A binder at this site faced an awkward mixture of chemistry: helices carrying both acidic and greasy side chains, and glycines that offered little to grip except backbone. The target was a helix-turn-helix domain protein from Mycobacteroides abscessus, and the binder was an antibody Fv.

The target sequence was: MSAEQLNELVAAYESGISSNQLVIGYGIAKGTVLKLLRANNVTMRGQGLNAATAKQAAALYRNGKSLAAAGAMFDVDPTTVRSALIKHLKRHGIQGVSCST

The starting Fv was: VH: QVQLPESGPRLVKPSETLSLTCSVSGESISTNFKLWTWIRQHPGKGLEWIGNINRTGAAAYSPSLKTRLTISIDTSKNQFYLRLNSATAADTAVYYCARRELIPYGQINEDSDVDVWGQGTTVTVSS VL: DIVMTQSPLSLPVTPGEPASISCRSSQSLLQSNGKSDLDWYLQKPGQSPQLLIYLASIRSSGVPDRFSGSGSGTYFTLKISRVEAEDVGVYYCMQFLYFPPTFGQGTKVEIK

Computed backbone of the complex, before any changes:
């Protein structure tokens, strides 16, 4: 990926283009898009889950939403949701959480 | 007004390369947040996305065509291109070029023209 | 790949009557901004496709207000409040959110 391509990808994300649409626009995997954004110190929308949004995400998951659906609500990866949910659910004594992406 | 005429040979022999040009007028091809797109339509089938390219030369390809497919762009000529190697009869279709706009969050303009299509060109792969 | 399933595949209509076409996606098209990234196209006989609706409900420039789109997530509907003769053709839904972009199989609208 050229420096021009990387600069435009970063600018597109910062303008509000979703990471999913950047996959289509640049022909690269979503994990690669996210890696490039993070390596360039981009402030990610819905950056992680704080205590309040982790509680909301846990409620969505308990009500049958997938990790991807919960992540979409807060603009975070399913893996970010999974990590935050496991931490949140362990604090509340909920065992046996099995999450997949 | 933006226009996207497709051009190239209408008859291609099996195993040869299908090559098409989209000539863009009324807009610079070197604009941000545009995807210069190829789509085809087989007889008896609906529409199939082939791939797209942006102004920087970054391209995305349909997984079913990726091993035979190249899309390229020439901003100095305001053109983008389709090259499909090893053509078979299954590649017989009407080929369209189109401009697709990526829409940022919170910047929805109801009067915005999200995409524009060419007139299409029929390519027949036959011996 | 996300499968886009349209119903019905053939829709004979009488001019002046309403028409309704549904589209179902195999995954949710809902984005974090609350919009669902679902487009509707019409391909009139002998013409290239033209965009009617984007983001599930927003009419493209120049599209008459008798066309409306609704739905969210995985189920979407295109409605024509009063069909006119010029509305005949094949209607496609399409998603451009997840790779690769995919179209529904089409709904042919024709005069009875």
């Amino acid at each position: 990926m050229s420096a021009e391509q990387l600069n435009e990808l970063v600018a597109a994300y910062e303008s509000g283009i979703s990471s999913n649409q950047l996959v289509i626009g640049y022909g690269i995997a979503k994990g690669t898009v996210l890696k490039l954004l993070r390596a360039n110190n981009v402030t990610m929308r819905g950056q992680g889950l704080n205590a309040a949004t982790a509680k909301q995400a846990a409620a969505l998951y308990r009500n049958g939403k997938s990790l991807a659906a919960a992540g979409a609500m807060f603009d975070v990866d399913p893996t970010t949701v999974r990590s935050a949910l496991i931490k949140h659910l362990k604090r509340h004594g909920i065992q046996g959480v099995s999450c997949s992406t | 007004q933006v226009q996207l005429p497709e051009s190239g040979p209408r008859l291609v022999k099996p195993s040869e390369t299908l090559s098409l040009t989209c000539s863009v007028s009324g807009e610079s091809i070197s604009t941000n947040f545009k995807l210069w797109t190829w789509i085809r339509q087989h007889p008896g089938k609906g529409l199939e996305w082939i791939g797209n390219i942006n102004r920087t030369g970054a391209a995305a390809y349909s997984p079913s065509l990726k091993t035979r497919l190249t899309i390229s762009i020439d901003t100095s000529k305001n053109q983008f291109y389709l090259r499909l190697n090893s053509a078979t009869a299954a590649d017989t279709a009407v080929y369209y070029c189109a401009r697709r706009e990526l829409i940022p969050y919170g910047q929805i303009n109801e009067d915005s023209d999200v995409d524009v299509w060419g007139q299409g060109t029929t390519v027949t792969v036959s011996s | 790949d996300i499968v886009m399933t349209q119903s019905p595949l053939s829709l004979p209509v009488t001019p002046g009557e309403p028409a309704s076409i549904s589209c179902r996606s195999s995954q949710s098209l809902l984005q974090s901004n609350g919009k669902s990234d679902l487009d509707w196209y019409l391909q009139k006989p002998g013409q290239s496709p033209q965009l009617l609706i984007y983001l599930a409900s927003i009419r493209s420039s120049g599209v008459p207000d008798r066309f409306s789109g609704s739905g969210s997530g995985t189920y979407f509907t295109l409605k024509i409040s009063r069909v006119e003769a010029e509305d005949v053709g094949v209607y496609y839904c399409m998603q451009f959110l997840y790779f690769p972009p995919t179209f529904g199989q089409g709904t042919k609208v024709e005069i009875k």

Nothing here was measured; the structures and outcomes were all predictions. I will number sequentially along each chain and mark binder residues VH or VL, so unmarked residues belong to the target. Each variant was compared with its parent, the best design up to that point.

We began in CDR-H2 with VH A59V and A60W. VH Ala59 had brushed Tyr26 and Gly27, and VH Ala60 had brushed Val23, Ile24 and Gly27. The variant was predicted to engage the target far less strongly than the parent. It had no reliable pose, though crowding by the larger side chains was plausible.

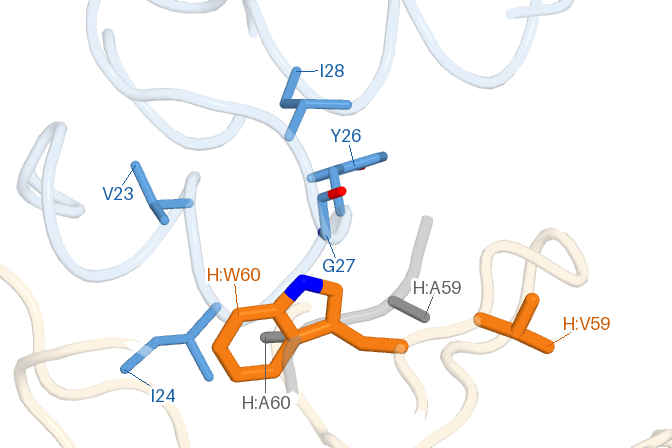
VH A60W and A59V are shown near Val23, Ile24, Tyr26 and Gly27, with old side chains gray, new ones orange and target residues blue. The close-ups each come from a single predicted structure, whose polar contacts are dashed; the text goes by what most predictions agree on, which may be fewer bonds.

Next, VH A60G removed that alanine's methyl group, while VL F96L replaced a ring resting on Ile24. According to the prediction, the pair made the binder far worse at holding the target. Its placement was uncertain, and either a looser backbone or lost packing could have been responsible.

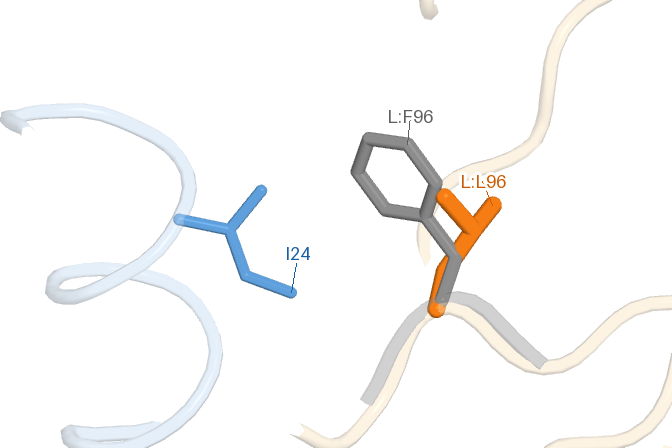
VL F96L is shown beside Ile24, with the variant laid onto the parent's pose.

VH Thr56 had lain against Gln5 and Glu8, hydrogen-bonding to Gln5 through its backbone, and VL Tyr98 had leaned on Asn20. Combining VH T56D with VL Y98W brought a predicted regression, and no trustworthy structure. Aspartate might have been repelled by Glu8, but the tryptophan could not be ruled out.

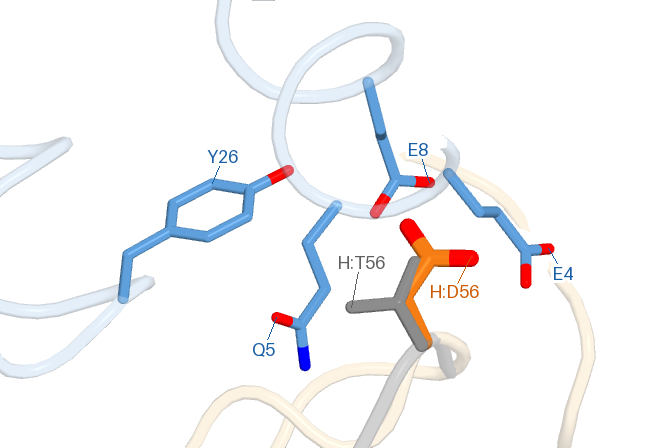
VH T56D is shown near Glu4, Gln5, Glu8 and Tyr26, overlaid on the parent's pose.

VL F96E and L97T changed the ring on Ile24 and a leucine that grazed Ser18, Asn20, Gln21 and Ile24. The binder bearing both was expected to engage far less tightly. No pose was convincing. I suspected the cost of burying a charge against isoleucine, although the pairing left that unproven.

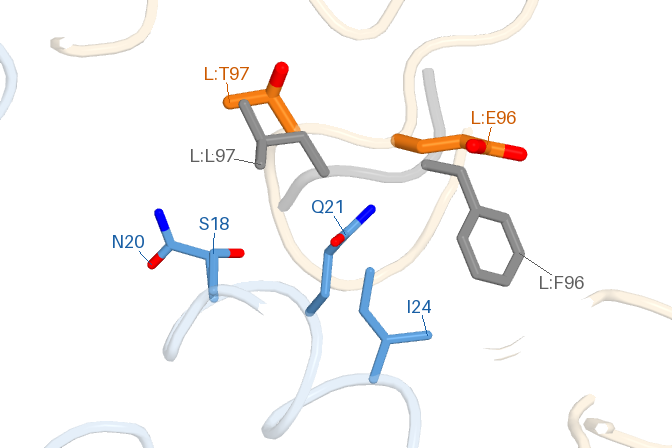
VL L97T and F96E are shown with Ser18, Asn20, Gln21 and Ile24, overlaid on the parent's pose.

In CDR-H3, VH P104R replaced a proline nestled against Gly16 and Ile17. As a result, predicted affinity decreased. The new contacts could not be trusted, but a long, charged side chain was probably a poor replacement for a compact ring that also stiffened the loop.

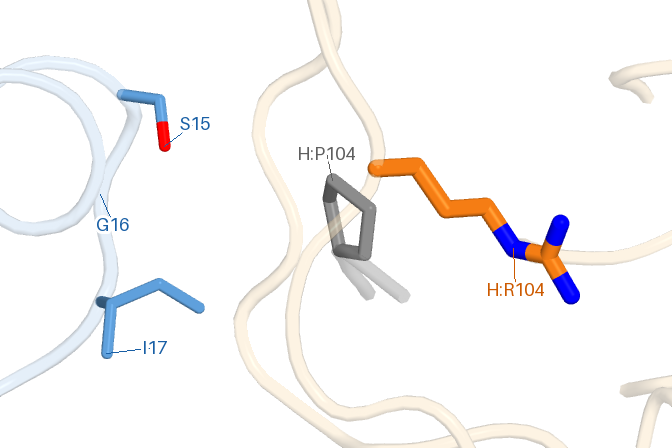
VH P104R is shown beside Ser15, Gly16 and Ile17.

Then came VH Y105N with VL Y98S. VH Tyr105 had covered Gly16 and Arg45 and shared a backbone hydrogen bond with Gly16, while VL Tyr98 had met Asn20. Computed binding went down sharply, leaving no well-defined complex. Shrinking both rings together may have surrendered too much surface.

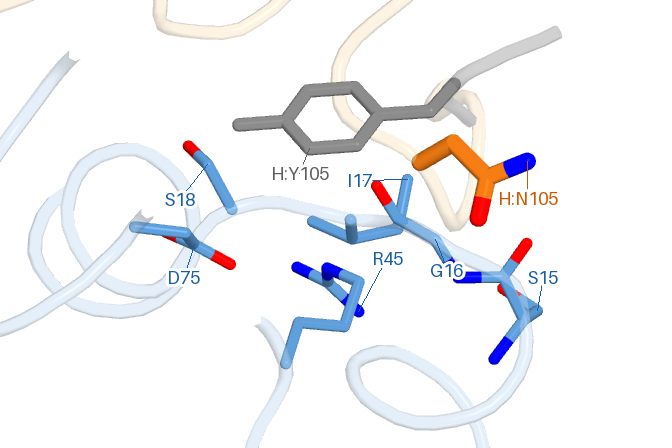
VH Y105N is shown near Gly16, Ile17 and Arg45, overlaid on the parent's pose.

VL P101E altered another residue that sat on Ile24. This variant was predicted to engage far less strongly than the parent. Without a dependable pose, I could only infer that glutamate suited the nonpolar contact badly, or that CDR-L3 needed proline for its shape.

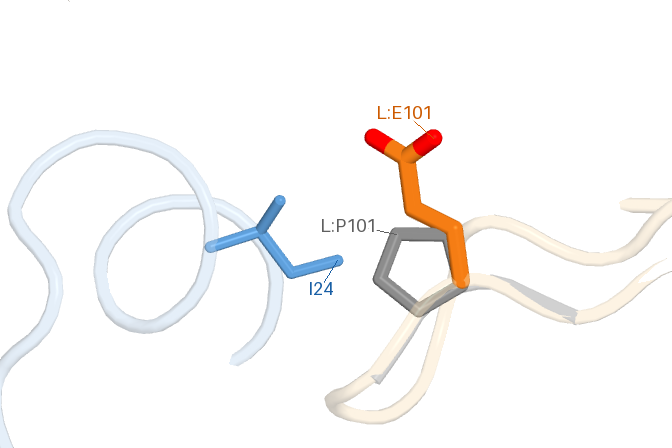
VL P101E is shown beside Ile24, overlaid on the parent's pose.

VH F33L and L35F swapped the side chains lying on Ala12 and Gly25, respectively. By prediction, the binder was no better or worse at holding the target, so the parent stayed. Both contacts persisted, although VH Asn54 lost its hydrogen bond to the Gly25 backbone. These small target residues apparently accepted either hydrophobic arrangement.

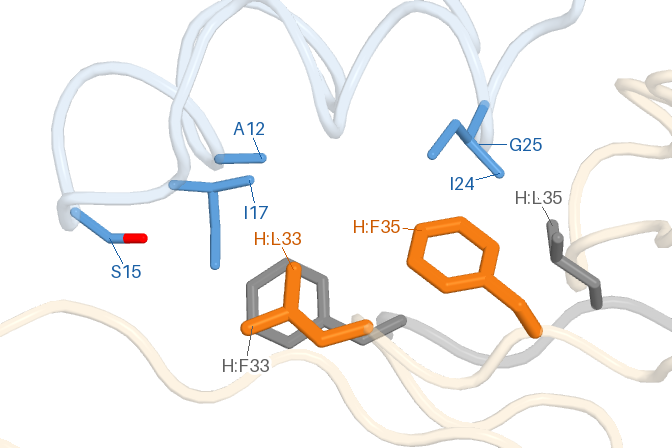
VH F33L and L35F are shown near Ala12, Ile17, Ile24 and Gly25.

VH L35M revisited the leucine on Gly25, together with VL S32G at a serine that just reached Asp75. The prediction was a large regression, with the binder's position unresolved. Both substitutions added flexibility, which might have mattered, but their effects were inseparable.

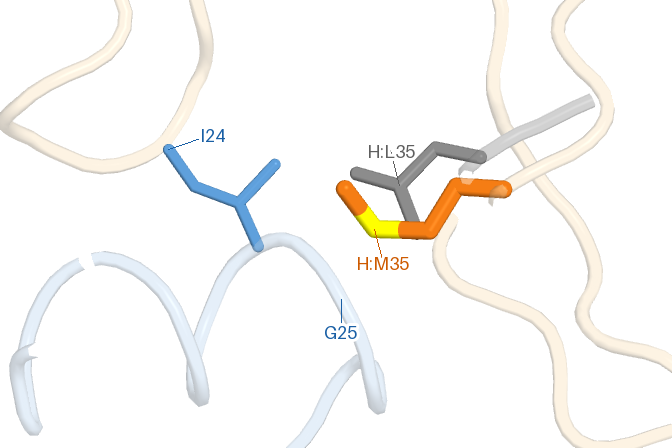
VH L35M is shown near Ile24 and Gly25, overlaid on the parent's pose.

VH N54Y replaced the asparagine bonded to the Gly25 backbone, and VL F96V replaced the ring on Ile24. This binder was modelled as engaging far less tightly, with no credible pose. Tyrosine may have been too bulky, though the loss of VL Phe96 was also a common thread with earlier setbacks.

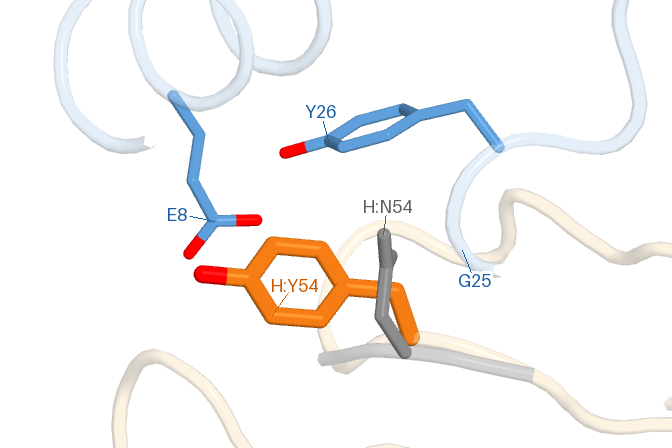
VH N54Y is shown near Glu8, Gly25 and Tyr26, overlaid on the parent's pose.

VL L97S acted alone on the leucine that grazed Ser18, Asn20, Gln21 and Ile24. Predicted affinity increased, and this variant became the parent. The serine made only faint contacts, but VL Gln31 gained a hydrogen bond to Ser18 and VL Ser32 settled against Asp75, while VH Tyr105 lost its backbone bond to Gly16. A smaller residue perhaps let VL sit closer to this polar patch.

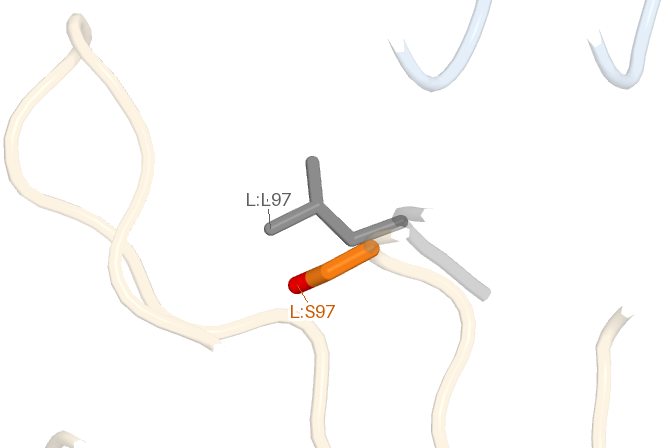
VL L97S is shown with the old binder laid onto the new pose, and no target residue close enough to draw.

In this parent, VH Asn54 only skimmed Gly25 and Tyr26, and VH Pro104 rested on Ser15. With VH N54D and P104G, computed binding fell steeply and no clear pose emerged. A carboxylate near Glu8 and a slackened CDR-H3 were both reasonable explanations.

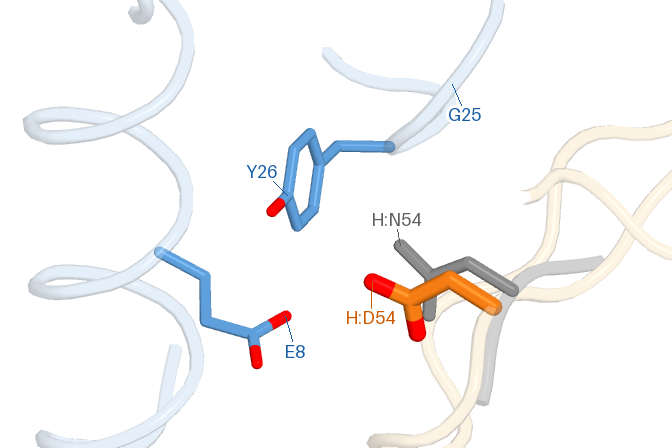
VH N54D is shown near Glu8, Gly25 and Tyr26.

VH N54L changed the same asparagine, alongside VL Q31N at the glutamine that touched and hydrogen-bonded to Ser18. The variant was predicted to engage more strongly, and both substitutions were carried forward. VH Leu54 packed against Glu8 and Tyr26, whereas VL Asn31 scarcely reached Asn20. VH Asn52 and VH Thr56 gained hydrogen bonds to the Gly25 backbone and Glu8, respectively, while the VH Arg55 salt bridge to Glu8 and the VL Asp37 bond to Gln21 disappeared. Leucine's packing looked the likelier benefit, but was never isolated.

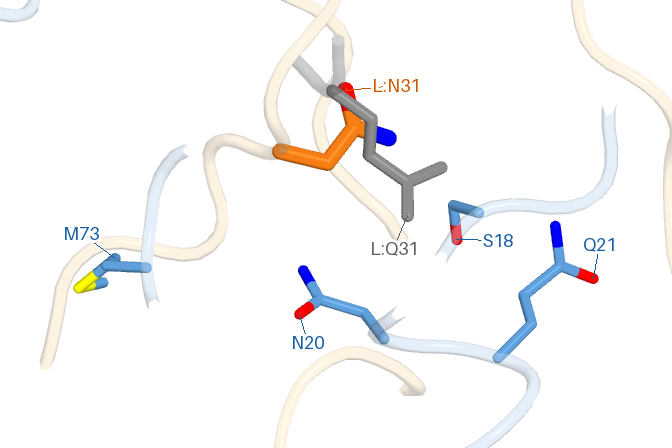
VL Q31N is shown near Ser18, Asn20, Gln21 and Met73.

VH L35I merely moved a branch in the side chain covering Gly25. According to the prediction, it made the binder far worse at holding the target. Isoleucine hardly reached Gly25, and although VH Leu54 now did, VH Asn52 lost its bond there and VH Ile103 lost its bond to Gln21. Branching next to the backbone seemed to give the wrong shape for this flat spot.

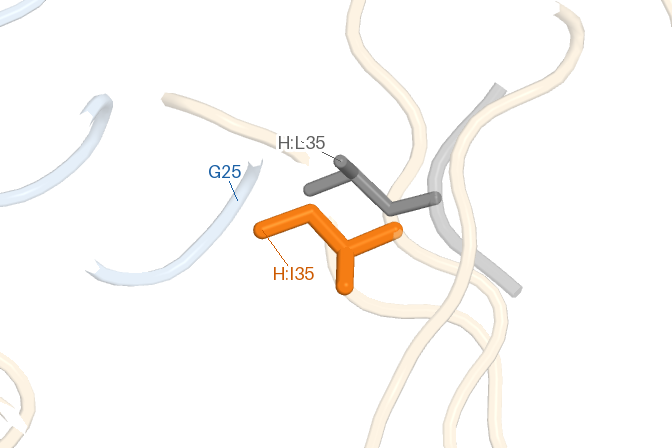
VH L35I is shown beside Gly25.

VH L54V shortened the leucine on Glu8 and Tyr26, and VH I103P replaced a residue whose backbone bonded to Gln21. Together they gave a large predicted regression. Valine kept only Tyr26, and proline just brushed Ile17. A few VL contacts were gained, but CDR-H2 lost others. Valine's shorter reach and proline's missing amide hydrogen could each have contributed.

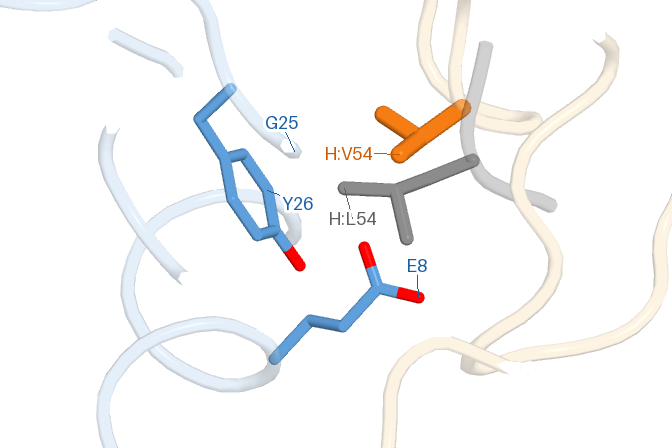
VH L54V is shown near Glu8, Gly25 and Tyr26.

By now VL Tyr98 only glanced off Ile24 and Met73, and VL Phe99 lay on Gly27. The binder bearing VL Y98V and F99L was predicted to engage more tightly, and became the parent. Valine stayed peripheral, while leucine covered both Ile24 and Gly27. VL Asn33 gained a hydrogen bond to the Gly16 backbone and VL Asp37 recovered Gln21, though VH Asn52 lost its bond to Gly25. Trimming the rings possibly allowed closer seating, but neither substitution could claim the credit alone.

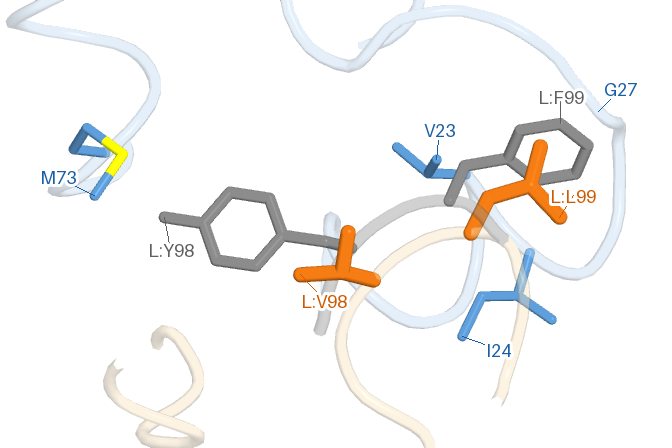
VL F99L and Y98V are shown near Val23, Ile24, Gly27 and Met73.

VH A59T enlarged an alanine that lightly touched Gly25, Tyr26 and Gly27. Predicted affinity held, and the parent was retained. Threonine made the same slight contacts, while VL Leu99 slipped off Ile24. This edge position apparently had room for a little more bulk without rewarding it.

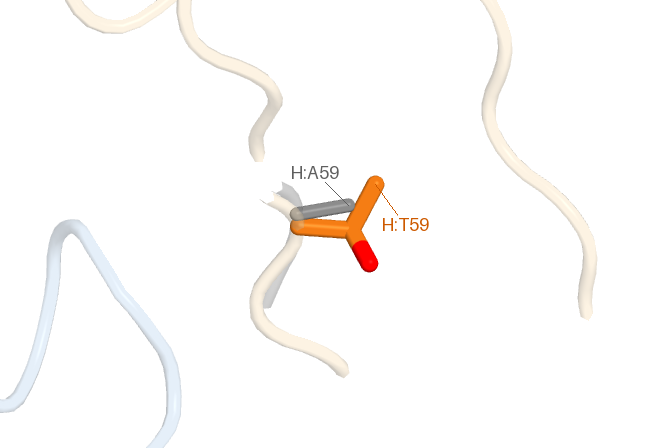
VH A59T is shown with no target residue near enough to draw.

VH A59T was also paired with VH D115F, at an aspartate with no consistent target contact. Computed binding stayed put, and neither was kept. Threonine behaved as before, and phenylalanine found no steady partner. Elsewhere, a new bond from the VL Leu30 backbone to Asn20 may have offset lost contacts with Asp75 and Gln21.

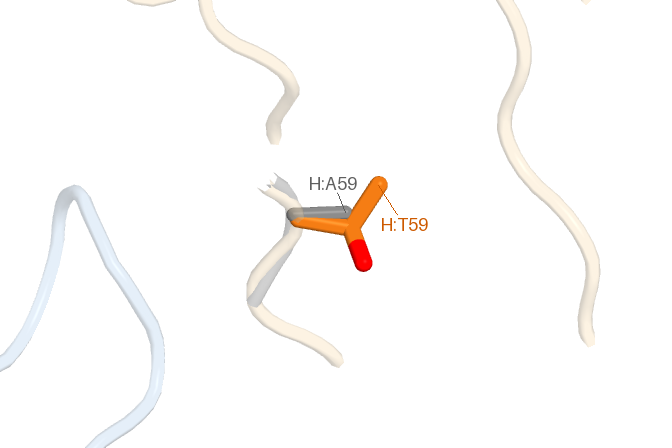
VH A59T is shown in the paired variant, without any target residue in drawing range.

The best design therefore carried VH N54L with VL Q31N, L97S, Y98V and F99L. It had a confidently modelled interface and was predicted to bind far better than the starting Fv.

Its sequence was: VH: QVQLPESGPRLVKPSETLSLTCSVSGESISTNFKLWTWIRQHPGKGLEWIGNILRTGAAAYSPSLKTRLTISIDTSKNQFYLRLNSATAADTAVYYCARRELIPYGQINEDSDVDVWGQGTTVTVSS VL: DIVMTQSPLSLPVTPGEPASISCRSSQSLLNSNGKSDLDWYLQKPGQSPQLLIYLASIRSSGVPDRFSGSGSGTYFTLKISRVEAEDVGVYYCMQFSVLPPTFGQGTKVEIK

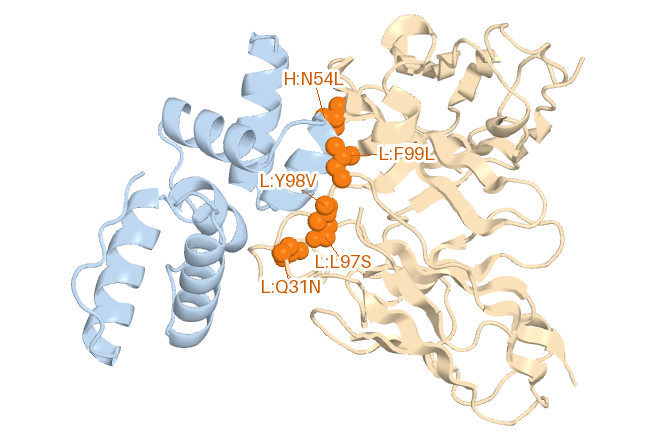
The whole final complex is shown with the target pale blue, the binder pale orange and the side chains that differ from the start as orange spheres.

So what did this target want? The predictions favored a hydrophobic cover for Ile24 through Gly27: VL Phe96, VL Leu99 and VL Pro101 around Ile24, VH Leu35 on Gly25, and VH Leu54 reaching from Glu8 to Tyr26. VH Phe33, VH Leu102 and VH Pro104 covered the region around Ile17.

Polar partners completed the modelled site. VH Arg55 paired with Glu4, VH Thr56 bonded to Gln5 and Glu8, and VL Asp37 and the VH Ile103 backbone held Gln21. VH Asn52 met the backbone of Ile24, and VL Asn33 and VH Tyr105 met that of Gly16. Small, polar VL Ser97 was preferred to leucine, and ultimately hydrogen-bonded to Asn20.

The clearest predicted things to avoid were isoleucine at VH 35 and charged replacements for VH Pro104 or VL Pro101. With less certainty, because the substitutions came in pairs, the predictions also argued against replacing VL Phe96, changing VH Ala60, removing the backbone amide hydrogen at VH 103, or placing acids beside Glu8.